# Mutating an antibody Fv against a Streptomyces acyl carrier protein

The target is an acyl carrier protein from Streptomyces.

Target sequence: MTDAVFDTVRDCAVEVLQVAPDEVTEDAVFTEHLGATSLTLVELIMAIEEASGVDLPDTGVESVRTVRDACELVRGRL

Starting Fv, with VH and VL each numbered sequentially: VH: QVQLQESGPGLVAPSQSLSITCTVSGFSHKFYTVNWVRQPPGKGLEWLGMILALGQTNYNSALKSRLSISKDNSKSQVFLKMNSLHTDDTARYYCARLYVLSRVYWGQGTTVTVSS VL: DIVLTQSPASLSASVGETVTITCRASGNIRKRIAWYQQKQGKSPQLLVYYASILGDGVPSRFSGSGSGTQYSLKINSLQPDDFGSYYCQHLRSSPRTFGGGTKLEIK

Backbone model:
């Protein structure tokens, strides 16, 4: 079975950051590898909140550096 | 381009069930969250429910006992079922991908008439 | 459930005028609000999301504003193509309710 949280976060990153799916690995750094800015990280968190149904805190953006960080944020709120 | 298209029965008798299929197409996208919305003739938009990318469902509180939303990712389809139809359920039914920031997609809608 | 009270329900205005439509939420929706335009016989189209960000291809004469429970959509310099219905929708929580709508008729 695939990792549904990772798949969801990857799909959001593809949509918001306009990157290819294969660029989105767990170790990818949003700003350095995926071209994210402070603004697009907020938009990404909002998209992840929408797709996953969890209520993510506004301050979660400060703790999210890698794709793995985003996945852990979601998993911690399921 | 991502497209959503609804397919439904058109005319249905009261007390019967409604089934509508939303087919999503678009080679570069997967389902995230799909919403169902209806609009009675001459009236406003009413949110019915949604199915999240992770498979969880949420429903309009007033309609929850009559609604079921499911999906088949292998066919890129989402299904709306509504039981115990009334004439007040006559509406245009939409599936939509909402609140993905700048990329919002609505289907064209399908009209369902509930009449004897 | 969060209720959206949209006003006015209908509005007549001339080409070139500026109009404002308001949407009041029964609880804090933290800018999780979208505005849609719907022309007769067509599906709704996104105008604004996150209270104030314009959707792709939306003319700059449209603008959204607000925070907390009070939100508005402003249309500057109305064009003939702007007549139709407008809806706000919150996305803070489930259910994701819509406002009652505003019919904009151009004189």
């Amino acid at each position: 079975m695939t990792d549904a949280v990772f798949d969801t976060v990857r799909d959001c990153a593809v949509e918001v950051l306009q990157v290819a799916p294969d660029e989105v690995t767990e170790d990818a750094v949003f700003t350095e590898h995926l071209g994210a800015t402070s603004l697009t990280l907020v938009e990404l968190i909002m998209a992840i909140e929408e797709a996953s149904g969890v209520d993510l805190p506004d301050t979660g953006v400060e703790s999210v550096r890698t794709v793995r960080d985003a996945c852990e944020l979601v998993r911690g709120r399921l | 381009q991502v497209q959503l298209q609804e397919s439904g029965p058109g005319l249905v008798a009261p007390s019967q069930s409604l089934s509508i299929t939303c087919t999503v197409s678009g080679f570069s996208h997967k389902f995230y969250t799909v919403n169902w919305v209806r609009q009675p003739p001459g009236k406003g938009l009413e949110w019915l429910g949604m199915i999240l990318a992770l498979g969880q469902t949420n429903y309009n509180s007033a309609l929850k006992s009559r609604l079921s939303i499911s999906k088949d990712n292998s066919k890129s389809q989402v299904f709306l079922k509504m039981n115990s139809l009334h004439t007040d359920d006559t509406a245009r039914y939409y599936c939509a991908r909402l609140y993905v920031l700048s990329r919002v997609y609505w289907g064209q809608g399908t009209t369902v008439t509930v009449s004897s | 459930d969060i209720v959206l009270t949209q006003s006015p329900a209908s509005l007549s205005a001339s080409v070139g005028e500026t109009v404002t439509i308001t949407c009041r939420a029964s609880g804090n929706i933290r800018k999780r609000i979208a505005w849609y335009q719907q022309k007769q016989g067509k599906s709704p189209q996104l105008l604004v999301y996150y209270a104030s960000i314009l959707g792709d291809g939306v003319p700059s004469r449209f603008s959204g504003s607000g925070s907390g429970t009070q939100y508005s959509l402003k249309i500057n310099s109305l064009q003939p193509d702007d007549f139709g219905s407008y809806y706000c929708q919150h996305l803070r929580s489930s259910p994701r309710t819509f406002g009652g709508g505003t019919k904009l008729e151009i004189k």

All structures here are computed, and every gain, loss or tie in binding is a prediction rather than a measurement.

## Candidate 1: VH p.Phe31Leu + VH p.Leu101Gln + VL p.Arg92Phe

This combination ranks lower than the starting design, which remains the parent. It removes an aromatic ring from CDR-H1, makes a CDR-H3 position polar and takes a charge from CDR-L3. Neither Fv adopts a reliable pose on the target, so the loss cannot be traced to a contact or to any one mutation.

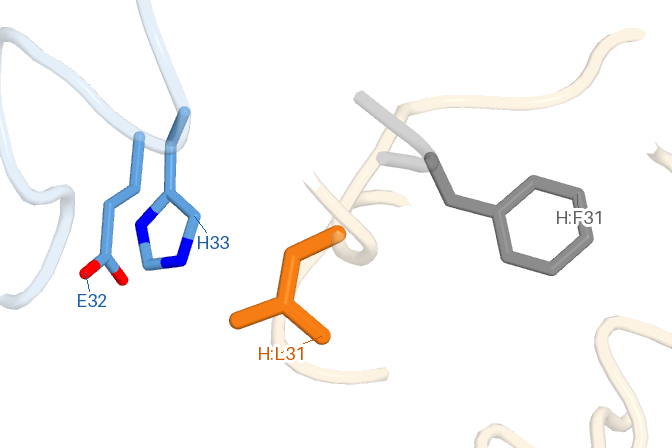
VH p.Phe31Leu near target Glu32 and His33, with the old binder laid onto the new pose; close-ups show the old side chain in gray, the new in orange and target residues in blue. In every panel, a dashed line is a polar contact in that particular model; the description keeps to bonds found in a majority of the models.

## Candidate 2: VH p.Tyr32Asp

Replacing this CDR-H1 tyrosine with aspartate leaves the ranking essentially unchanged. A large ring becomes a short acid, but the placement of the Fv stays uncertain, and the tie says little about what the position needs. The parent is kept.

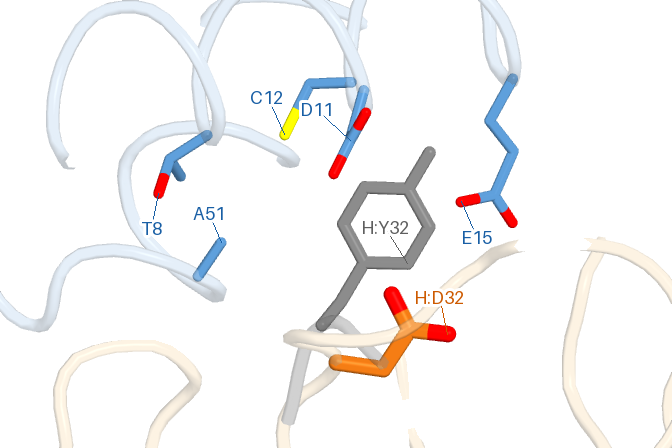
VH p.Tyr32Asp with target Thr8, Asp11 and Glu15.

## Candidate 3: VL p.Arg32Thr

Threonine at this CDR-L1 position is expected to reduce affinity and is not adopted. No dependable contacts are available for either design. The target is rich in acidic residues, however, so giving up a long, positively charged side chain is a plausible cost.

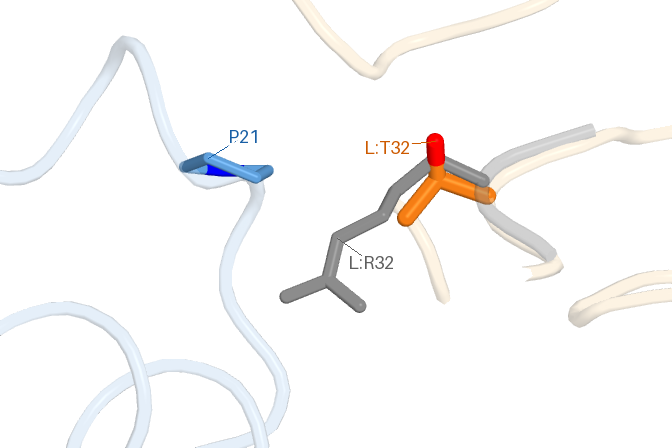
VL p.Arg32Thr near target Pro21, with the old binder laid onto the new pose.

## Candidate 4: VH p.Tyr99Lys

Lysine in place of this CDR-H3 tyrosine gives a predicted loss. The pose is still unresolved, but added positive charge evidently does not guarantee a gain against an acidic target. The aromatic ring may matter more here.

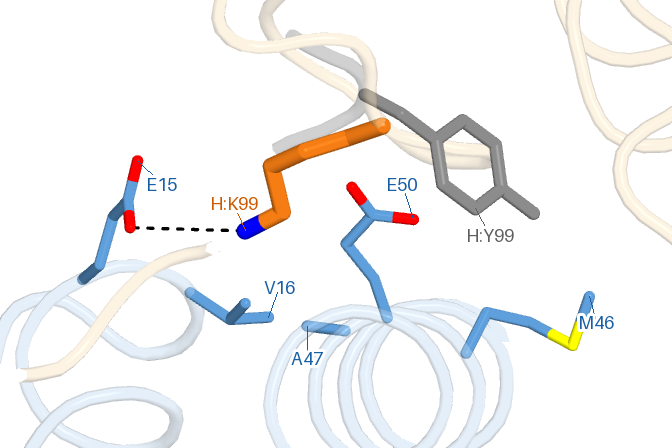
VH p.Tyr99Lys with target Glu15, Met46 and Glu50.

## Candidate 5: VH p.Tyr99Phe

With phenylalanine at the same position, the Fv ranks about level with the parent, which stays. This mutation keeps the ring and removes only the hydroxyl. Set beside the lysine result, it suggests that the ring is the useful part, although no trustworthy pose supports that reading.

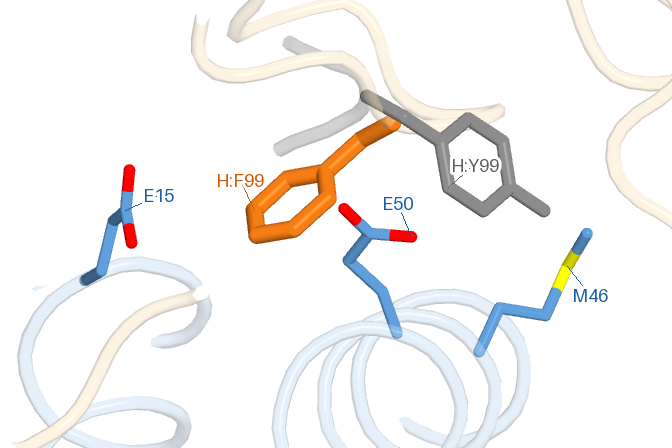
VH p.Tyr99Phe with target Glu15, Met46 and Glu50.

## Candidate 6: VH p.Arg103Gln

Exchanging this CDR-H3 arginine for glutamine has no appreciable effect on predicted affinity, and the parent is retained. Glutamine is polar but neutral, so this particular charge seems dispensable in a design that has no settled binding mode.

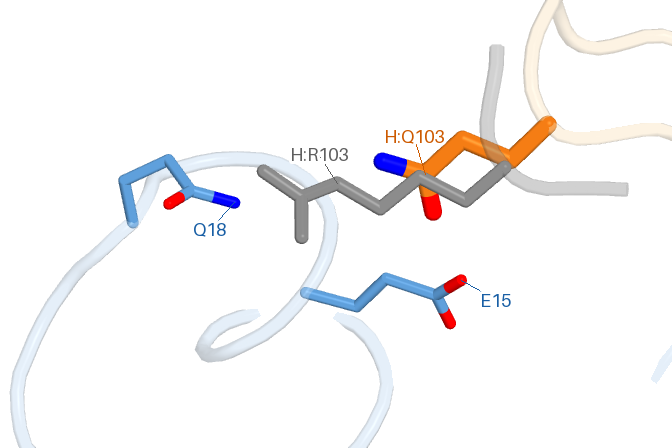
VH p.Arg103Gln with target Glu15 and Gln18.

## Candidate 7: VH p.Leu98Asp

The aspartate variant ranks lower and is discarded. A carboxylate in place of leucine could be repelled by the acidic target or could disturb the shape of CDR-H3. With both poses uncertain, these explanations cannot be separated.

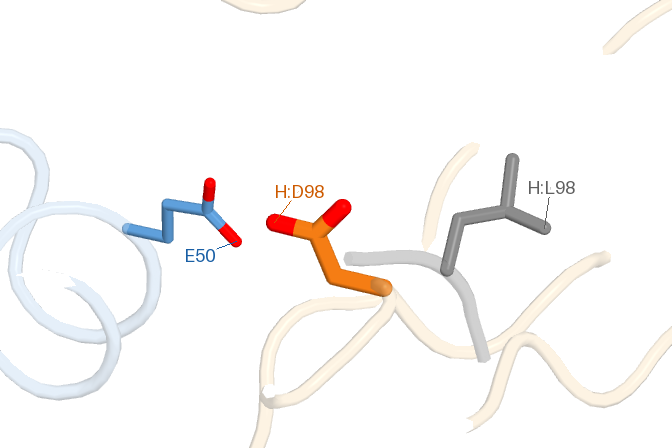
VH p.Leu98Asp with target Glu50.

## Candidate 8: VH p.Thr33Val + VL p.Arg32Phe + VL p.Arg96Ser

These mutations together probably reduce predicted affinity, though the result is not clear-cut. They strip a hydroxyl from CDR-H1 and positive charge from CDR-L1 and CDR-L3, all groups that could bond to target carboxylates. No reliable pose emerges to show which matters, and the starting design remains the parent.

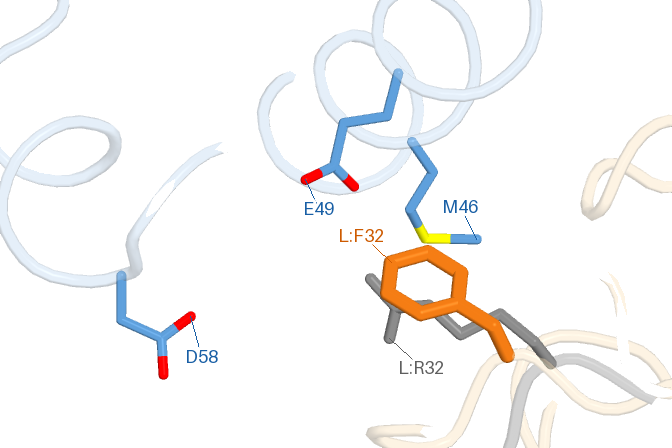
VL p.Arg32Phe with target Met46, Glu49 and Asp58.

## Candidate 9: VH p.Phe31Asn

Asparagine at this CDR-H1 position brings a large predicted gain, and the candidate becomes the parent. The Fv now has a defined pose. VL Arg32 forms salt bridges with target Glu49 and Asp58, VH Thr33 hydrogen-bonds to the backbone of target Glu50, and VH Tyr99 rests against target Met46.

VH Asn31 itself only grazes target Asp11, a contact too slight to explain the gain. One inference is that a hydrophobic side chain is poorly suited to this polar edge of the site, and that replacing it lets the other loops settle.

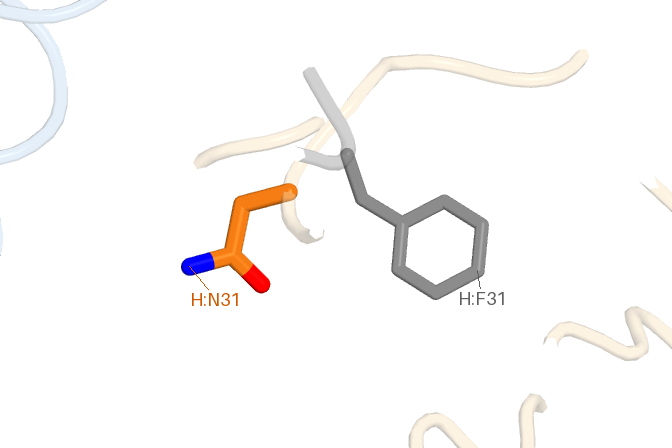
VH p.Phe31Asn, with no target residue close enough to be drawn.

## Candidate 10: VH p.Tyr99Arg

Arginine here is expected to reduce affinity, so tyrosine stays. The new side chain makes salt bridges with target Glu15 and Glu50, while VH Leu101 takes up contact with target Met46 in place of the ring. Elsewhere, VH Thr33 loses its hydrogen bond and packing with target Glu50, and VH Leu52 leaves target Gly53.

The salt bridges apparently fail to repay those losses. With lysine also unfavorable and phenylalanine neutral in the starting design, the position seems to prefer an aromatic ring to a flexible cation.

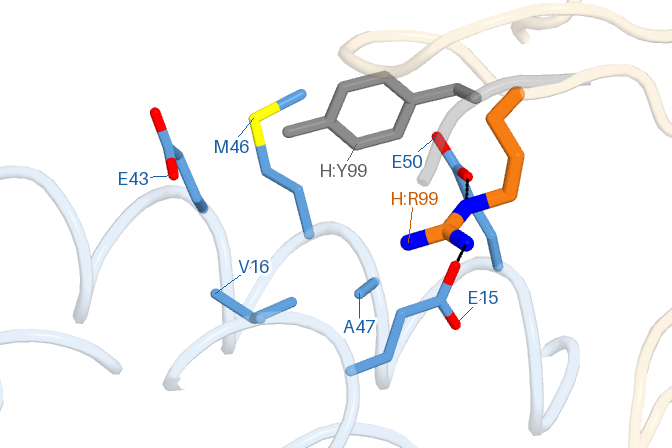
VH p.Tyr99Arg with target Glu15, Met46 and Glu50.

## Candidate 11: VL p.Arg32Tyr

This candidate ranks far lower than the parent and no longer has a well-defined pose. The parent's arginine pairs with target Glu49 and Asp58 and hydrogen-bonds to the backbone of target Leu56, in a loop. Tyrosine can donate a hydrogen bond but cannot form salt bridges, so the mutation probably removes an anchor for VL. Arginine is retained.

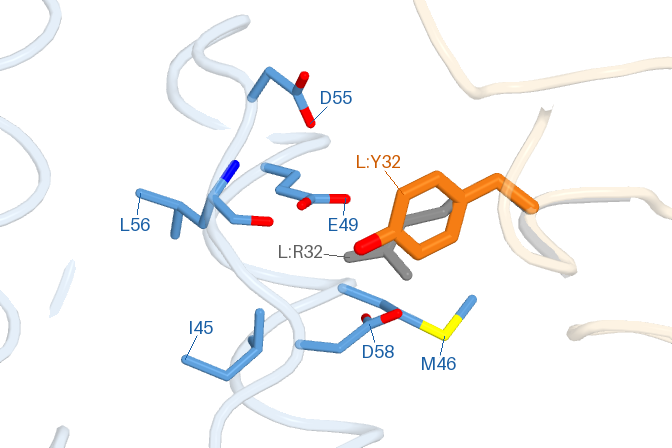
VL p.Arg32Tyr, laid onto the parent's pose, with target Glu49, Leu56 and Asp58.

## Candidate 12: VH p.Thr33Pro + VH p.Gln56Lys + VH p.Val100Leu

A large predicted loss follows these mutations, and the pose again becomes uncertain. In the parent, VH Thr33 lies against target Glu50 and hydrogen-bonds to its backbone, VH Gln56 only brushes target Ser52, and VH Val100 has no consistent contact.

Proline is a natural suspect because it cannot donate a hydrogen bond and constrains the loop. It is not tested alone, however, so the other mutations may share responsibility. None is carried forward.

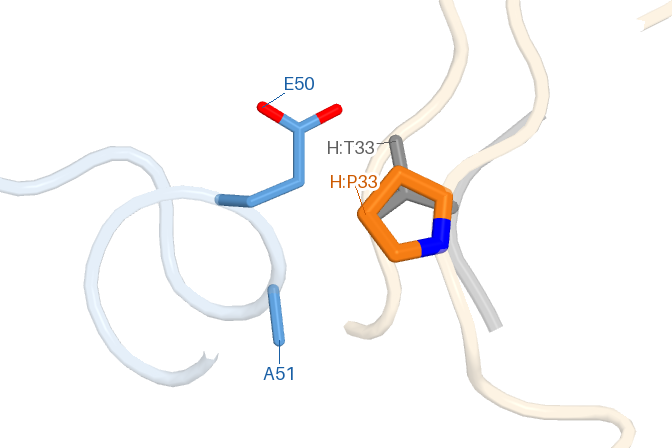
VH p.Thr33Pro with target Glu50 and Ala51.

## Candidate 13: VH p.Leu52Ser + VL p.Ile33Leu + VL p.Ser93Ala

This set is expected to enhance affinity and becomes the parent, with VH Asn31 still in place. In CDR-H2, leucine rested against target Gly53. Serine instead lies against target Ser52 and hydrogen-bonds to the backbone of target Ala51 and Ser52. A small hydroxyl-bearing residue suits such a site, where a helix ends and its backbone carbonyls can accept outside donors. VL position 33 makes no persistent target contact with either residue, and VL Ala93 gains only a faint touch with target Asp55.

The wider interface shifts too. VH Asn35 gains a hydrogen bond to target Glu50, VH Asn58 gains one to the backbone of target Gly53, and VH Gln56 meets target Leu78. VL Arg30 loses its salt bridge with target Asp55, and both it and VL Arg32 release the backbone of target Leu56. The serine offers the most visible explanation, but the gain belongs to the whole set.

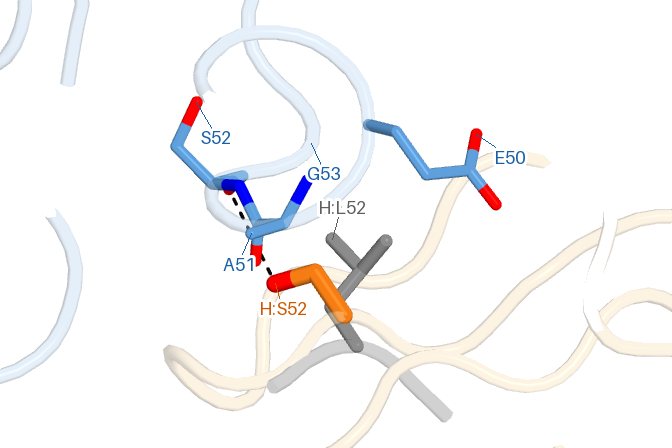
VH p.Leu52Ser with target Ala51, Ser52 and Gly53.

## Candidate 14: VL p.Arg32Tyr

In the new parent, tyrosine at VL position 32 ranks lower and is rejected. Arginine now lies against target Met46, as does its replacement, and the variant even adds contact between VH Met50 and target Gly53. These contacts do not explain the loss. Arginine may still benefit from the target's negative charge without holding a steady salt bridge.

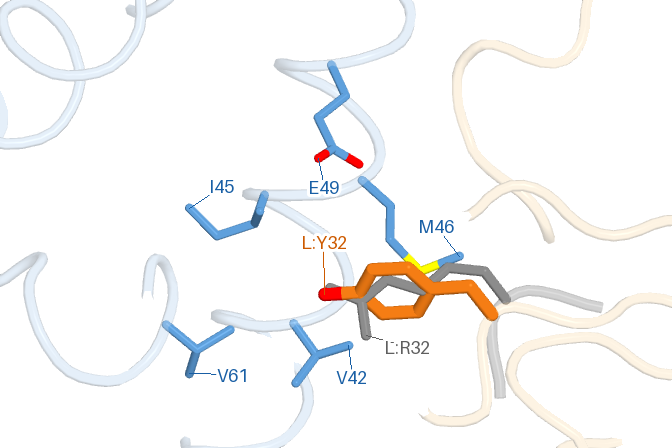
VL p.Arg32Tyr with target Val42, Met46 and Glu49.

## Candidate 15: VH p.Asn31Lys

Lysine gives a predicted gain and is carried forward with the mutations of candidate 13. The asparagine has no steady contact in the parent, and lysine only skims target Ala4. Across the interface, the framework residue VL Tyr49 gains a hydrogen bond to target Glu43.

Direct contact at VH position 31 thus explains little. Like asparagine, lysine is comfortable in water, and its charge may add a longer-range attraction to the acidic target.

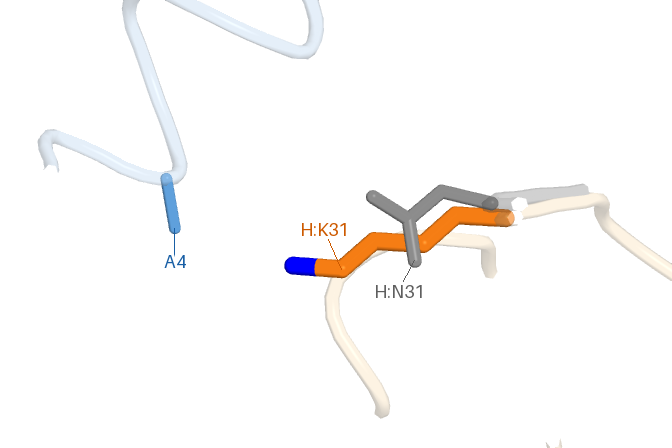
VH p.Asn31Lys with target Ala4.

## Candidate 16: VH p.Arg97Tyr + VH p.Leu101Phe + VL p.Arg32Tyr

Together, these aromatic replacements are expected to reduce affinity, and the parent stands. In CDR-H3, the salt bridge from VH Arg97 to target Glu15 gives way to a marginal tyrosine contact. VH Phe101 covers target Val16 and Glu43 just as leucine does, and VL Tyr32 keeps the contact with target Met46.

The larger rings find no new partners, while positive charge is lost. The broken salt bridge may contribute, but the VL mutation is unfavorable alone in earlier parents and could account for the result.

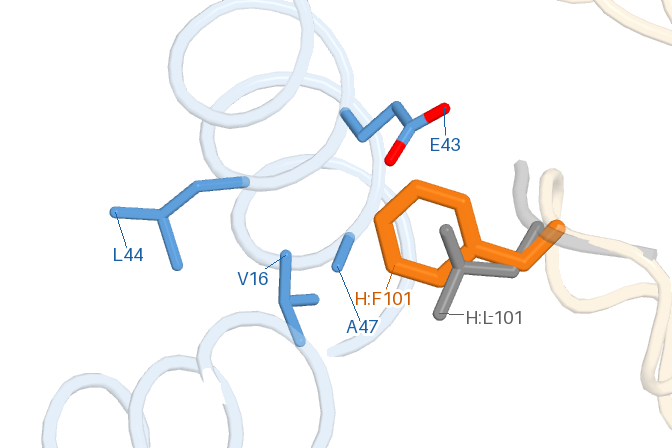
VH p.Leu101Phe with target Val16, Glu43, Leu44 and Ala47.

## Candidate 17: VL p.Arg32Tyr

Made alone in the parent carrying VH Lys31, this mutation ranks far lower and is not kept. Both side chains contact target Met46, so packing again leaves the loss unexplained. Tyrosine is unfavorable in every parent tested, as threonine is in the starting design, which suggests that arginine's charge and reach matter here. The result also means that candidate 16 says little about its VH mutations.

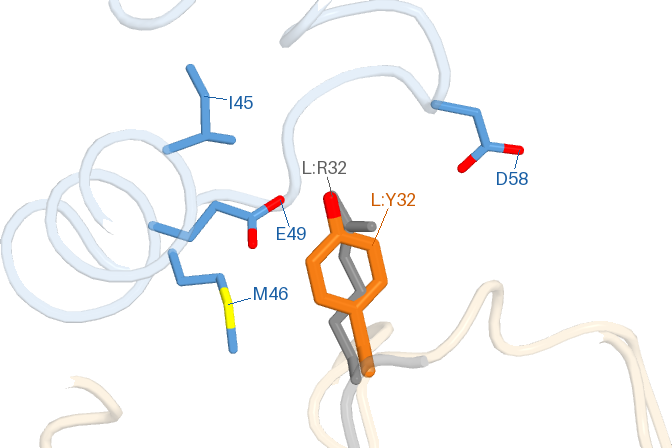
VL p.Arg32Tyr with target Met46, Glu49 and Asp58.

## The resulting design

The best design is candidate 15, which differs from the start by VH p.Phe31Lys + VH p.Leu52Ser + VL p.Ile33Leu + VL p.Ser93Ala. It ranks far higher than the starting Fv, and its interface is modelled with moderate confidence.

Final sequence: VH: QVQLQESGPGLVAPSQSLSITCTVSGFSHKKYTVNWVRQPPGKGLEWLGMISALGQTNYNSALKSRLSISKDNSKSQVFLKMNSLHTDDTARYYCARLYVLSRVYWGQGTTVTVSS VL: DIVLTQSPASLSASVGETVTITCRASGNIRKRLAWYQQKQGKSPQLLVYYASILGDGVPSRFSGSGSGTQYSLKINSLQPDDFGSYYCQHLRASPRTFGGGTKLEIK

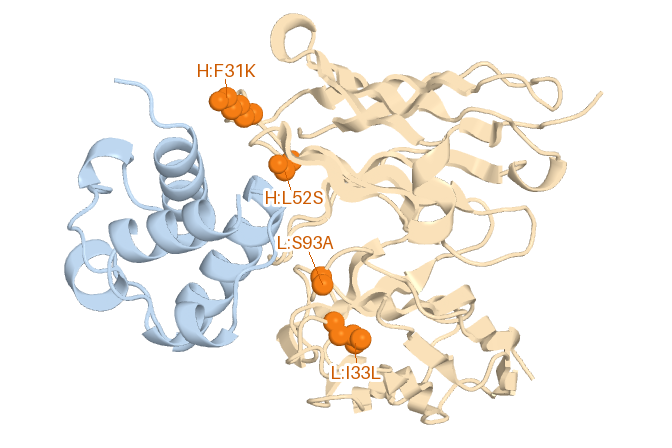
The whole final complex, with the target pale blue, the binder pale orange and side chains that differ from the start as orange spheres.

## What this target wants from a binder

The predictions favor positive charge placed at the target's acidic residues. In the final model, VH Arg97 pairs with target Glu15, VL Arg96 with target Glu50, VL Arg92 with target Asp58, and VL Arg30 with target Asp58 and Glu62. None of these is tested alone. The best-supported preference is for arginine at VL position 32, although its steady contact in this model is with target Met46.

Neutral hydrogen-bonding side chains suit the helix end and loop from target Glu50 to Gly53. VH Thr33, Ser52 and Asn58 bond to the backbone there, while VH Asn35 engages the glutamate. Hydrophobic and aromatic residues supply the packing. VH Leu54 covers target Ala4, Val5 and Thr8, and VH Leu101 covers target Val16 and Glu43. VH Val100 and VL Tyr50 meet target Met46, and VL Ile53 meets target Leu39. A ring is favored at VH position 99, where tyrosine both lies against and hydrogen-bonds to target Glu15. At the periphery, VH position 31 fares better with a polar residue, and best with lysine among those tried.

The predictions argue against phenylalanine at VH position 31, aspartate at VH position 98, lysine or arginine at VH position 99, and tyrosine or threonine at VL position 32. Proline at VH position 33 is suspect, though only as part of a combination. Even on this acidic target, added positive charge is favored only where it leaves the existing packing and backbone hydrogen bonds intact.